# Minibinder design against a Desulfovermiculus pyridoxamine 5'-phosphate oxidase family protein

The target was a pyridoxamine 5'-phosphate oxidase family protein from Desulfovermiculus, possibly a single domain of it, and the binder was a helical protein of 75 residues.

Target sequence: MQIQDLPLEPRKREPSGEQEKAFLDRIRSFLGEQRTLILATCQDSVPTCNLMSFAPVPDGFSLVLVTPENSRKSKTLHRNGNVSLLVMDKAALAQDLKNGTAVTLNGRARAVVDQERLDLAEVFIRRNPDLEAFARHDQSTLFRIDIHHLVAVTNFQELTELTIQS

Starting design: DRLPRLAGDNTPEAERRQRRIVRRAREGARRHSPPAAAAVEEFIRRMASLFETAEDFRRGVRLLAAIVGFEFDDD

Here is the predicted structure of the unmutated complex.
Amino acid sequence: MQIQDLPLEPRKREPSGEQEKAFLDRIRSFLGEQRTLILATCQDSVPTCNLMSFAPVPDGFSLVLVTPENSRKSKTLHRNGNVSLLVMDKAALAQDLKNGTAVTLNGRARAVVDQERLDLAEVFIRRNPDLEAFARHDQSTLFRIDIHHLVAVTNFQELTELTIQS
Amino acid sequence: DRLPRLAGDNTPEAERRQRRIVRRAREGARRHSPPAAAAVEEFIRRMASLFETAEDFRRGVRLLAAIVGFEFDDD
């Protein structure tokens, strides 16, 4: 009897072609329904998680975040732009195993400046109007996170994994 | 300084709690960064009237502190 090291896995789906495009559109819709996520950063092999407000960026598969420019988060992101993000709906947070959706996104963060900063600040503020002064502050840094890989669990039993080409 | 009214409980005790919460939020945010201070002032101005009680307001400030990254300790 062969003992597998892998845990029991949900049904894994690896869509391609038009199924991939449709699935990414569903994930974009899901992200547009959420206001916060958990950001994982890493510096010197030490991970840190933080709760973050975010907004999806309309072009590409990207998100925008805001943090003060001299914060520990900003310094970590400048030194290591590789991030992981966890996004969950209310059902997943409430442990509704039947209806919950959780998405893990892996991406690359870069600070944005000039016109791109102004444009992405408006994207962020539209989704997070209570953080307008924070996002517009000249000592805040906006980060664009371009997503290159995701794993989604829907209905708790369906797992979809995609690598996103830039 | 005059605080915005809560949506529900504005008894004198609720107002004392709200003043303490505001003071601690401002202290933590100002020690952290100018953007954090700006976030706290905007939160007080725009969001305080959406909370029924001082305790709900405190929870909102704690969530703001987590998102922005400043320390909020009212003990």
């Amino acid at each position: 009897m062969q003992i597998q090291d892998l845990p029991l896995e949900p049904r894994k789906r690896e869509p391609s072609g038009e199924q991939e495009k449709a699935f990414l559109d569903r994930i974009r819709s899901f992200l547009g329904e959420q206001r916060t996520l958990i950001l994982a950063t890493c510096q010197d092999s030490v991970p840190t998680c933080n709760l973050m407000s975010f907004a999806p960026v309309p072009d590409g598969f990207s998100l925008v975040l805001v943090t003060p420019e001299n914060s520990r988060k900003s310094k970590t992101l400048h030194r290591n732009g590789n991030v992981s993000l966890l996004v969950m709906d209310k059902a997943a947070l409430a442990q509704d195993l039947k209806n919950g959706t959780a998405v893990t996104l892996n991406g690359r963060a870069r600070a944005v400046v000039d016109q791109e900063r102004l444009d992405l600040a408006e994207v962020f503020i539209r989704r997070n109007p209570d953080l307008e002064a924070f996002a517009r502050h000249d000592q805040s840094t906006l980060f664009r996170i371009d997503i290159h890989h995701l794993v989604a669990v829907t209905n708790f039993q369906e797992l979809t994994e995609l690598t996103i080409q830039s | 300084d005059r605080l915005p009214r809560l949506a529900g409980d504005n008894t004198p005790e609720a107002e004392r709690r709200q003043r303490r919460i505001v003071r601690r939020a401002r202290e933590g945010a100002r020690r952290h960064s100018p953007p954090a201070a700006a976030a706290v002032e905007e939160f007080i101005r725009r969001m305080a009237s959406l909370f029924e009680t001082a305790e709900d307001f405190r929870r909102g400030v704690r969530l703001l502190a987590a998102i922005v990254g400043f320390e909020f300790d009212d003990d």

The site centered on the target's P129 to F134, where a loop ran into a helix and the acidic D130 and E132 lay among nonpolar side chains. Target L51, S53, P68, H137 and Q139 extended the surface. All structures and changes in binding described here came from computation, not experiment. Substitutions always refer to the binder.

## Trial 1

The starting design received R46D and L63E. R46, in the binder's second helix, had formed a salt bridge with target E132 and a hydrogen bond to the backbone of target P129. L63, in the third helix, had grazed target L51.

The pair was predicted to be strongly deleterious, and no reliable binding pose emerged. Aspartate probably turned attraction to E132 into repulsion, although L63E could also have contributed.

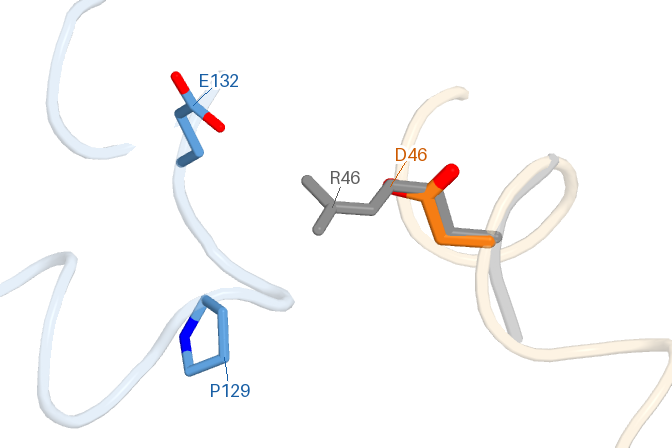
R46D near target P129 and E132, overlaid on the earlier pose, with the old side chain gray, the new one orange and target residues blue. Dashes in these pictures mark polar contacts in a single prediction; the discussion ignores those that don't recur across predictions.

## Trial 2

S33R changed a loop residue that had rested against target P68, while R46E replaced the partner of target E132 and P129.

This variant ranked far worse than the starting design and could not be placed with confidence. Glutamate reaches farther than aspartate but carries the same presumably unfavorable charge. The bulk added at position 33 was another possible cause.

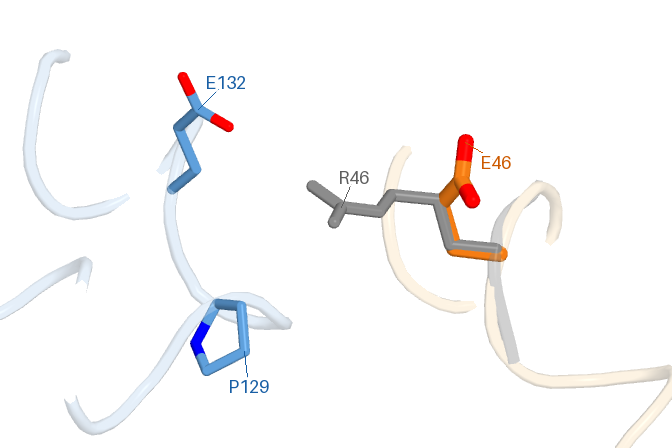
R46E beside target P129 and E132, overlaid on the earlier pose.

## Trial 3

E42D was combined with I67Y. E42, in the second helix, had packed against target E132 and A133 and hydrogen-bonded to their backbone, despite sharing the charge of E132. I67, in the third helix, had contacted target L51 and made a backbone hydrogen bond to target K73.

The result was expected to be a weaker binder. D42 kept only the packing on A133, Y67 lay against target T36 and L131 instead, and binder A39 lost contact with target F134. Aspartate may have been too short for the hydrogen bonds, and tyrosine too large for isoleucine's place.

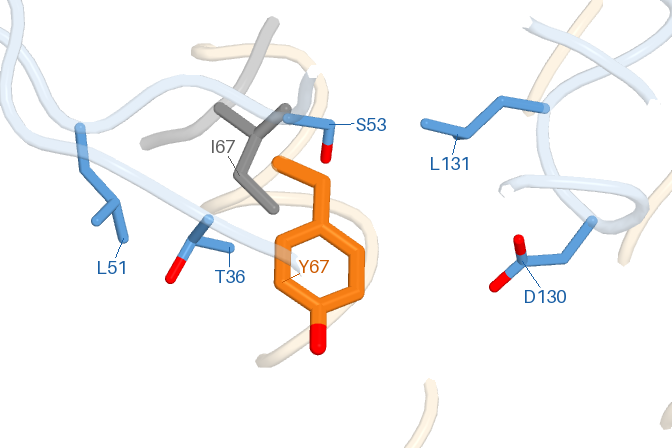
I67Y with target T36, L51, S53, D130 and L131.

## Trial 4

R46A trimmed the side chain that had bonded to target E132 and P129, and I67M put a flexible chain against target L51.

Together they were predicted to destabilize the complex greatly, leaving its arrangement uncertain. Alanine adds no negative charge, so losing arginine's interactions may have been costly even without repulsion. The effect of I67M could not be separated out.

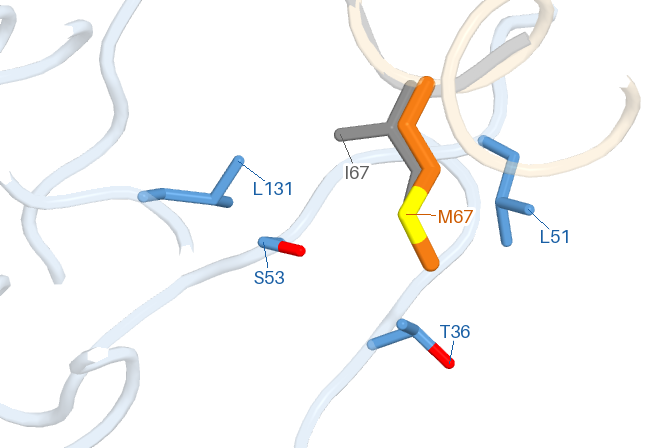
I67M among target T36, L51, S53 and L131, overlaid on the earlier pose.

## Trial 5

This trial joined A38M, R46N and L63Y. A38, in the second helix, had brushed target A133 and H137. R46 had paired with target E132, and L63 had only just reached target L51.

The combination was predicted to be very harmful and gave no dependable pose. Asparagine can donate hydrogen bonds but lacks arginine's reach and charge, a likely common thread among the replacements at 46. The two larger side chains may also have crowded the interface.

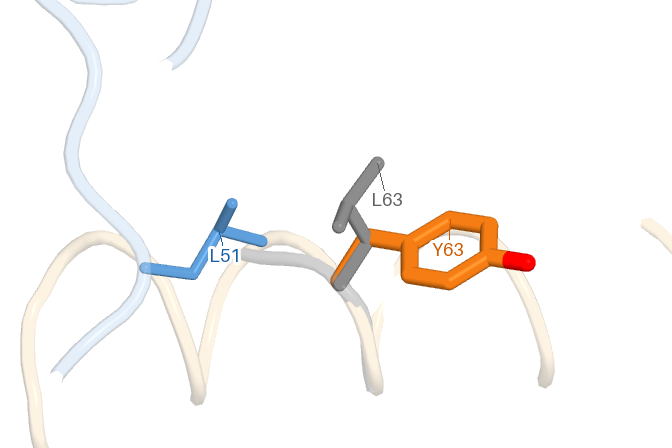
L63Y next to target L51, overlaid on the earlier pose.

## Trial 6

P34G, E42K and I67V altered, respectively, a proline touching target Q139, the glutamate bonded to the backbone of target E132 and A133, and the isoleucine on target L51.

The variant ranked far below the starting design, with no convincing placement. Lysine might seem suited to an acidic patch, but any benefit of charge was not apparent here. Glycine may have loosened the start of the second helix, and valine offered less packing surface.

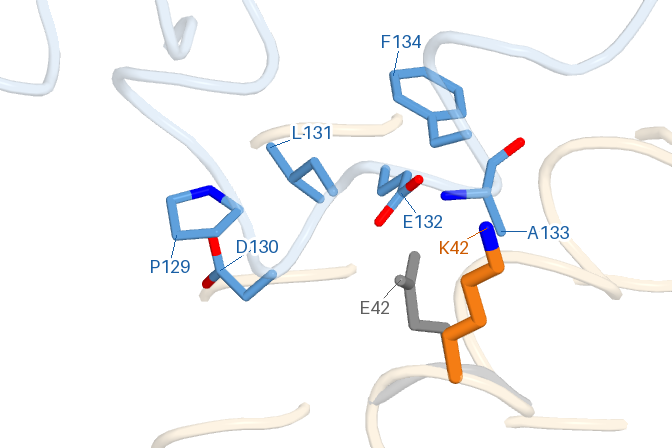
E42K against target P129 to F134, overlaid on the earlier pose.

## Trial 7

H32Y, P34Y and V68T came together. H32, ending the first helix, had packed on target P68, P34 on target Q139, and V68, in the third helix, on target F134.

A much weaker binder was expected, and its position was unresolved. Two tyrosines may have fitted poorly around the turn between helices, while threonine brought a hydroxyl to a nonpolar contact.

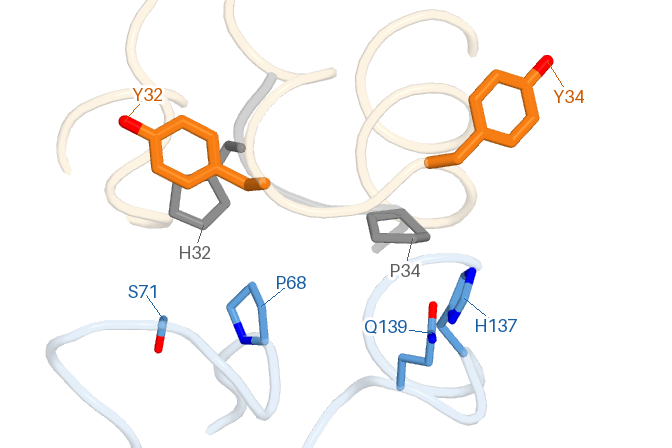
H32Y and P34Y near target P68, S71, H137 and Q139, overlaid on the earlier pose.

## Trial 8

P34T and P35H replaced both prolines opening the second helix. P34 had touched target Q139, and P35 had nestled among target P68, F134, H137 and Q139.

Their replacement was predicted to be highly deleterious, and no trustworthy complex was obtained. Proline restrains the backbone and presents a compact nonpolar ring, so both the turn's shape and its fit may have suffered.

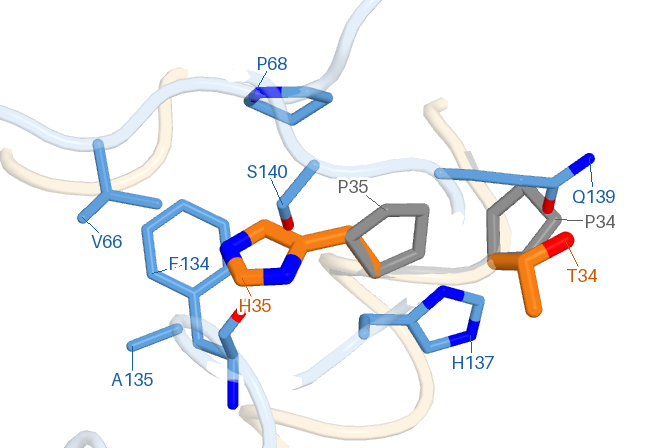
P34T and P35H with target P68, F134, H137, Q139 and their neighbors, overlaid on the earlier pose.

## Trial 9

M47R was paired with A66E. M47, in the second helix, had lain against target D130, while A66, in the third, had made glancing contact with target L51 and K73.

The pair was predicted to be beneficial and became the best design so far. R47 preserved the packing on D130 and added a salt bridge to it, whereas E66 only grazed L51. Giving that acid a positive partner was the likelier explanation, though neither substitution was tested alone.

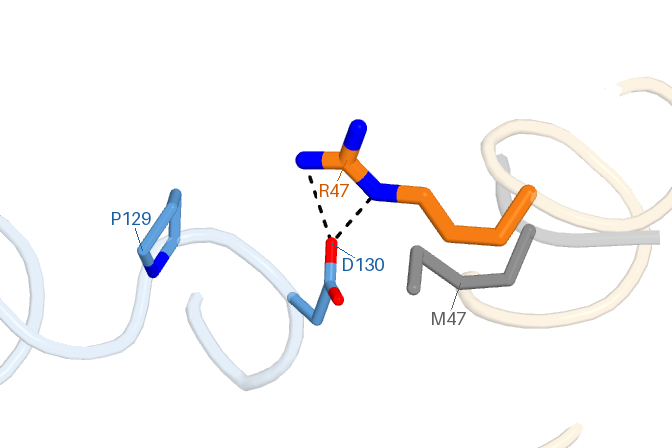
M47R beside target P129 and D130.

## Trial 10

The design carrying R47 and E66 received A38N and L64I. A38 had lightly touched target A133 and H137, and L64, in the third helix, had just reached target L131.

It ranked far worse with these changes and lacked a reliable pose. Such marginal contacts did not explain the large loss. Possibly space was tight, or the helices suffered, since both new residues favor helices less than the old ones.

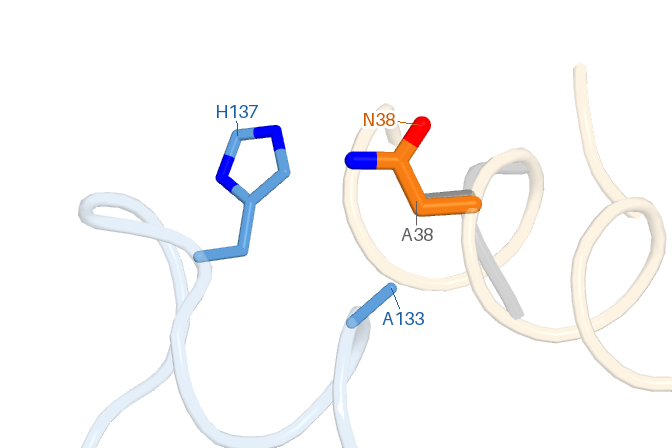
A38N near target A133 and H137.

## Trial 11

P35S, E66M and V68W changed the proline lodged between target P68 and F134, the glutamate skimming target L51, and the valine on target F134.

The set was predicted to destabilize the complex severely, and no clear binding arrangement remained. Serine probably filled less of the proline's niche, while tryptophan may have needed more room than valine's place offered.

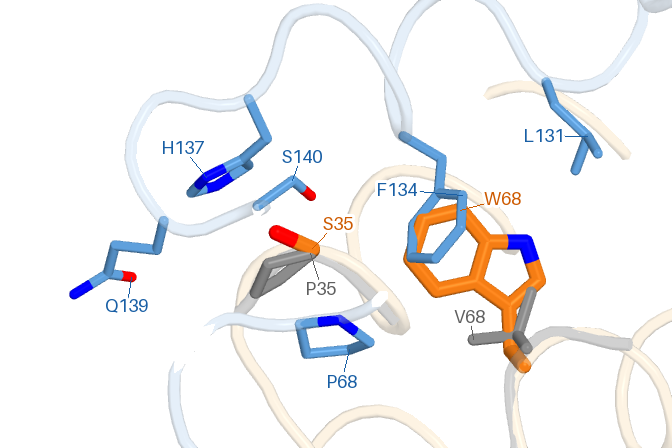
P35S and V68W around target P68, L131, F134, H137, Q139 and S140, overlaid on the earlier pose.

## Trial 12

A38H enlarged the residue beside target A133 and H137. R47M returned methionine to the position that had formed a salt bridge with target D130.

This was expected to be a far weaker binder than the best design so far, and its pose was uncertain. Methionine could not make that salt bridge, but the starting design had docked without it, so crowding by histidine may also have mattered.

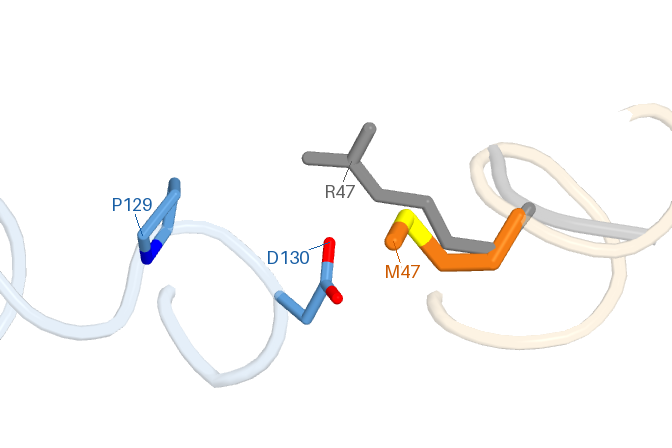
R47M by target P129 and D130, overlaid on the earlier pose.

## Trial 13

Q18L changed a first-helix residue with no consistent target contact. E42Q removed the charge from the residue that had bonded to the backbone of target E132 and A133, close to the E132 carboxylate.

The substitutions were predicted to be helpful, and both were carried forward with R47 and E66. Q42 hydrogen-bonded to the backbone of target P129, D130 and A133 and still packed on A133, while L18 made no lasting contact. Glutamine probably relieved repulsion while keeping glutamate's reach, and its amide can donate to backbone carbonyls. An indirect contribution from L18 remained possible.

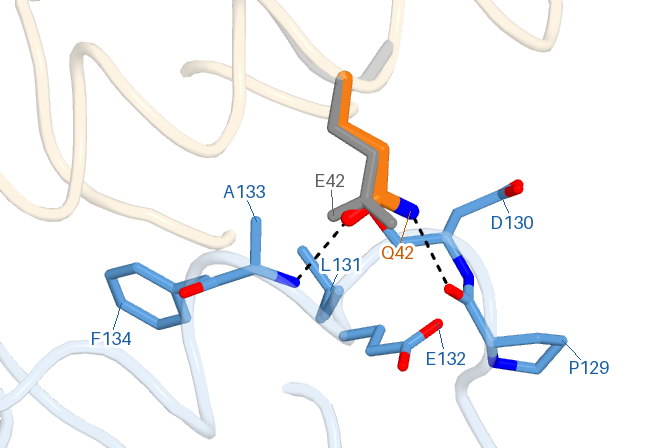
E42Q alongside target P129 to F134.

## Trial 14

A36M, Q42Y and V68Y each added bulk. A36, in the second helix, had brushed target F134, Q42 had bonded to the target backbone at P129, D130 and A133, and V68 had packed on F134.

The ranking was much worse, and the binder could not be positioned reliably. Tyrosine was unlikely to reproduce glutamine's hydrogen bonds, and the other two side chains may have overfilled the space around F134.

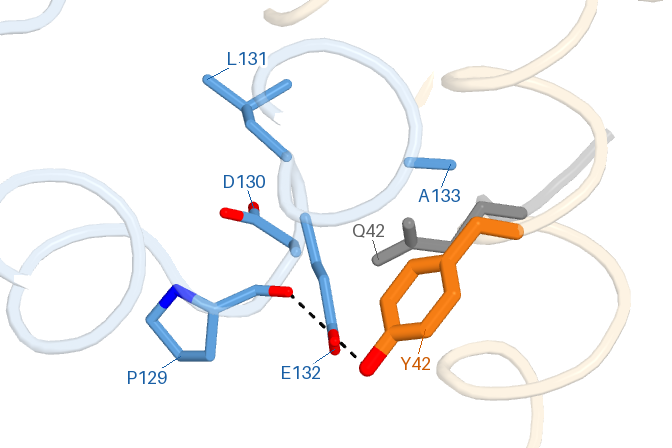
Q42Y near target P129 to A133.

## Trial 15

E66I and V68D altered the third helix, where E66 had grazed target L51 and V68 had rested on target F134.

The predicted effect was very harmful. I66 still only skimmed L51, and D68 made faint contact with target L131 and F134. Binder H32, A39 and I67 lost their packing on target P68, F134 and L51, respectively. A carboxylate facing nonpolar side chains plausibly disturbed the wider fit.

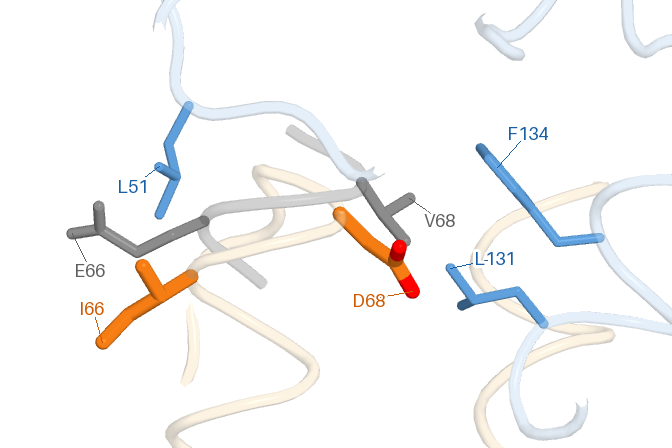
V68D and E66I with target L51, L131 and F134.

## Trial 16

Q42Y was tried with V68T, changing the hydrogen-bonding partner of target P129, D130 and A133 and the valine against target F134.

These were predicted to destabilize the complex markedly. Y42 packed on D130 without the hydrogen bonds, while T68 stayed on F134. Binder R46 lost its salt bridge to target E132, and binder I67 lost a contact with target S53. The disrupted polar network pointed toward tyrosine, though threonine's polarity could have added to the cost.

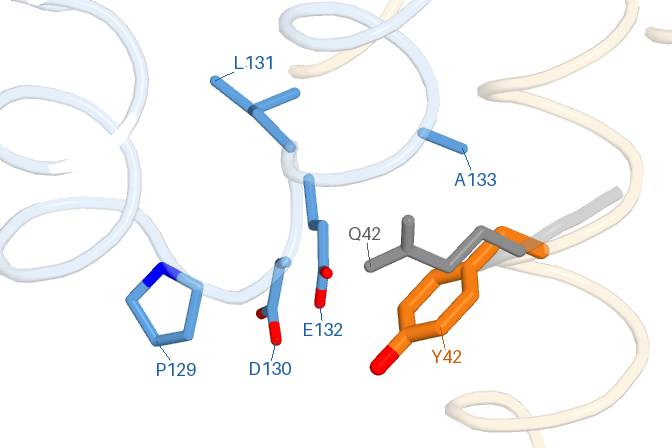
Q42Y facing target P129 to A133.

## Trial 17

Q42L put a nonpolar side chain where glutamine had bonded to the backbone of target P129, D130 and A133. V68G removed the side chain touching target F134.

The variant was expected to be a much weaker binder and had no credible pose. Leucine's side chain cannot hydrogen-bond and glycine offers almost no packing, so two anchors were probably lost together.

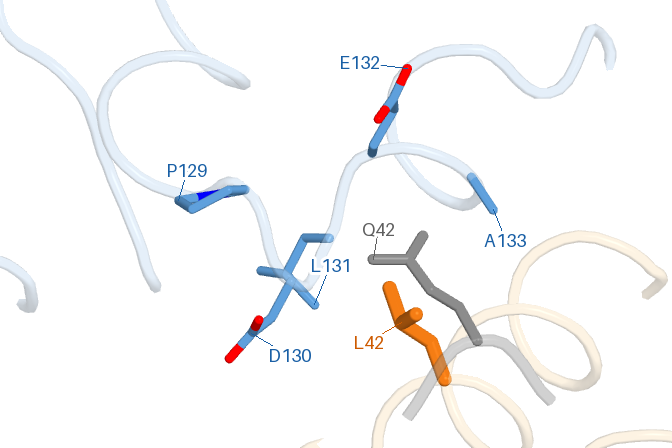
Q42L beside target P129 to A133.

## Trial 18

E41D, L50Q and L63R were made in the best design so far. E41 and L50, in the second helix, had no persistent target contacts, and L63 had only brushed target L51.

The variant ranked better, and all three were kept. None of the new residues contacted the target consistently, so the contacts did not explain the gain. Replacing two leucines with polar residues may have suited the binder's own surface.

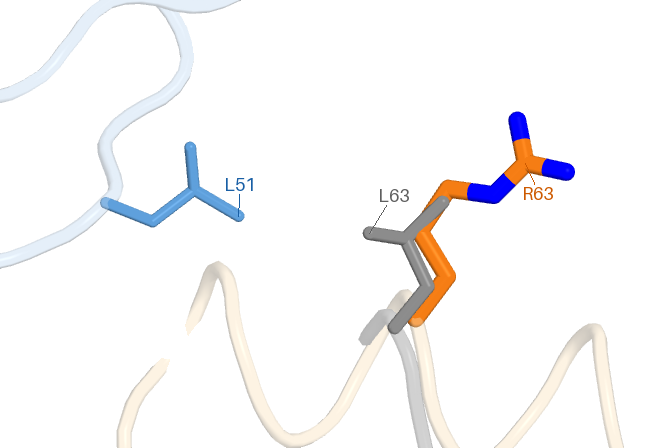
L63R near target L51.

## The resulting design

The best design overall came from trial 18 and carried Q18L, E41D, E42Q, M47R, L50Q, L63R and A66E. It ranked far better than the starting design, and its interface was predicted with confidence.

Final sequence: DRLPRLAGDNTPEAERRLRRIVRRAREGARRHSPPAAAAVDQFIRRRASQFETAEDFRRGVRRLAEIVGFEFDDD

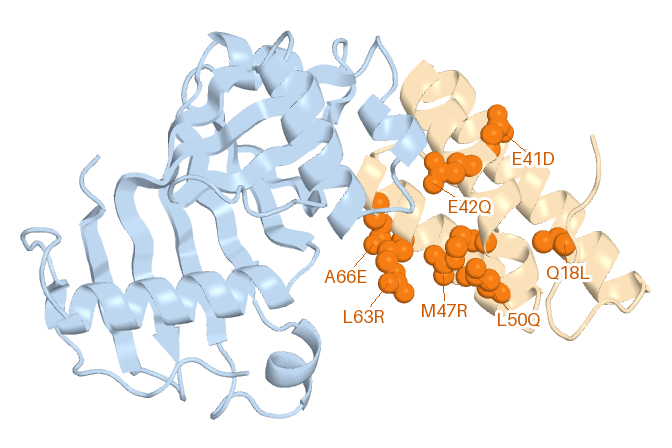
The whole final complex, with the target pale blue, the binder pale orange and side chains that differ from the start as orange spheres.

## What the target wants from a binder

The predictions favored long, positive side chains opposite the target's two acids, with binder R46 paired to E132 and binder R47 to D130, against which binder F43 also packed. At binder position 42 they favored a neutral amide able to reach the backbone of target P129, D130 and A133.

Elsewhere they favored compact nonpolar residues. Binder P34 and P35 fitted the surface around target P68 and Q139, flanked by binder H32 and S33. Binder P35, A39 and V68 shared target F134, binder A38 met target A133, and binder I67 lay on target S53.

The predictions argued against acidic or short residues at binder 46, tyrosine or leucine at 42, enlarging A38, replacing either proline, and making V68 polar, bulky or glycine. Because every trial combined substitutions, these preferences remained inferences, best supported where different variants at one position fared alike.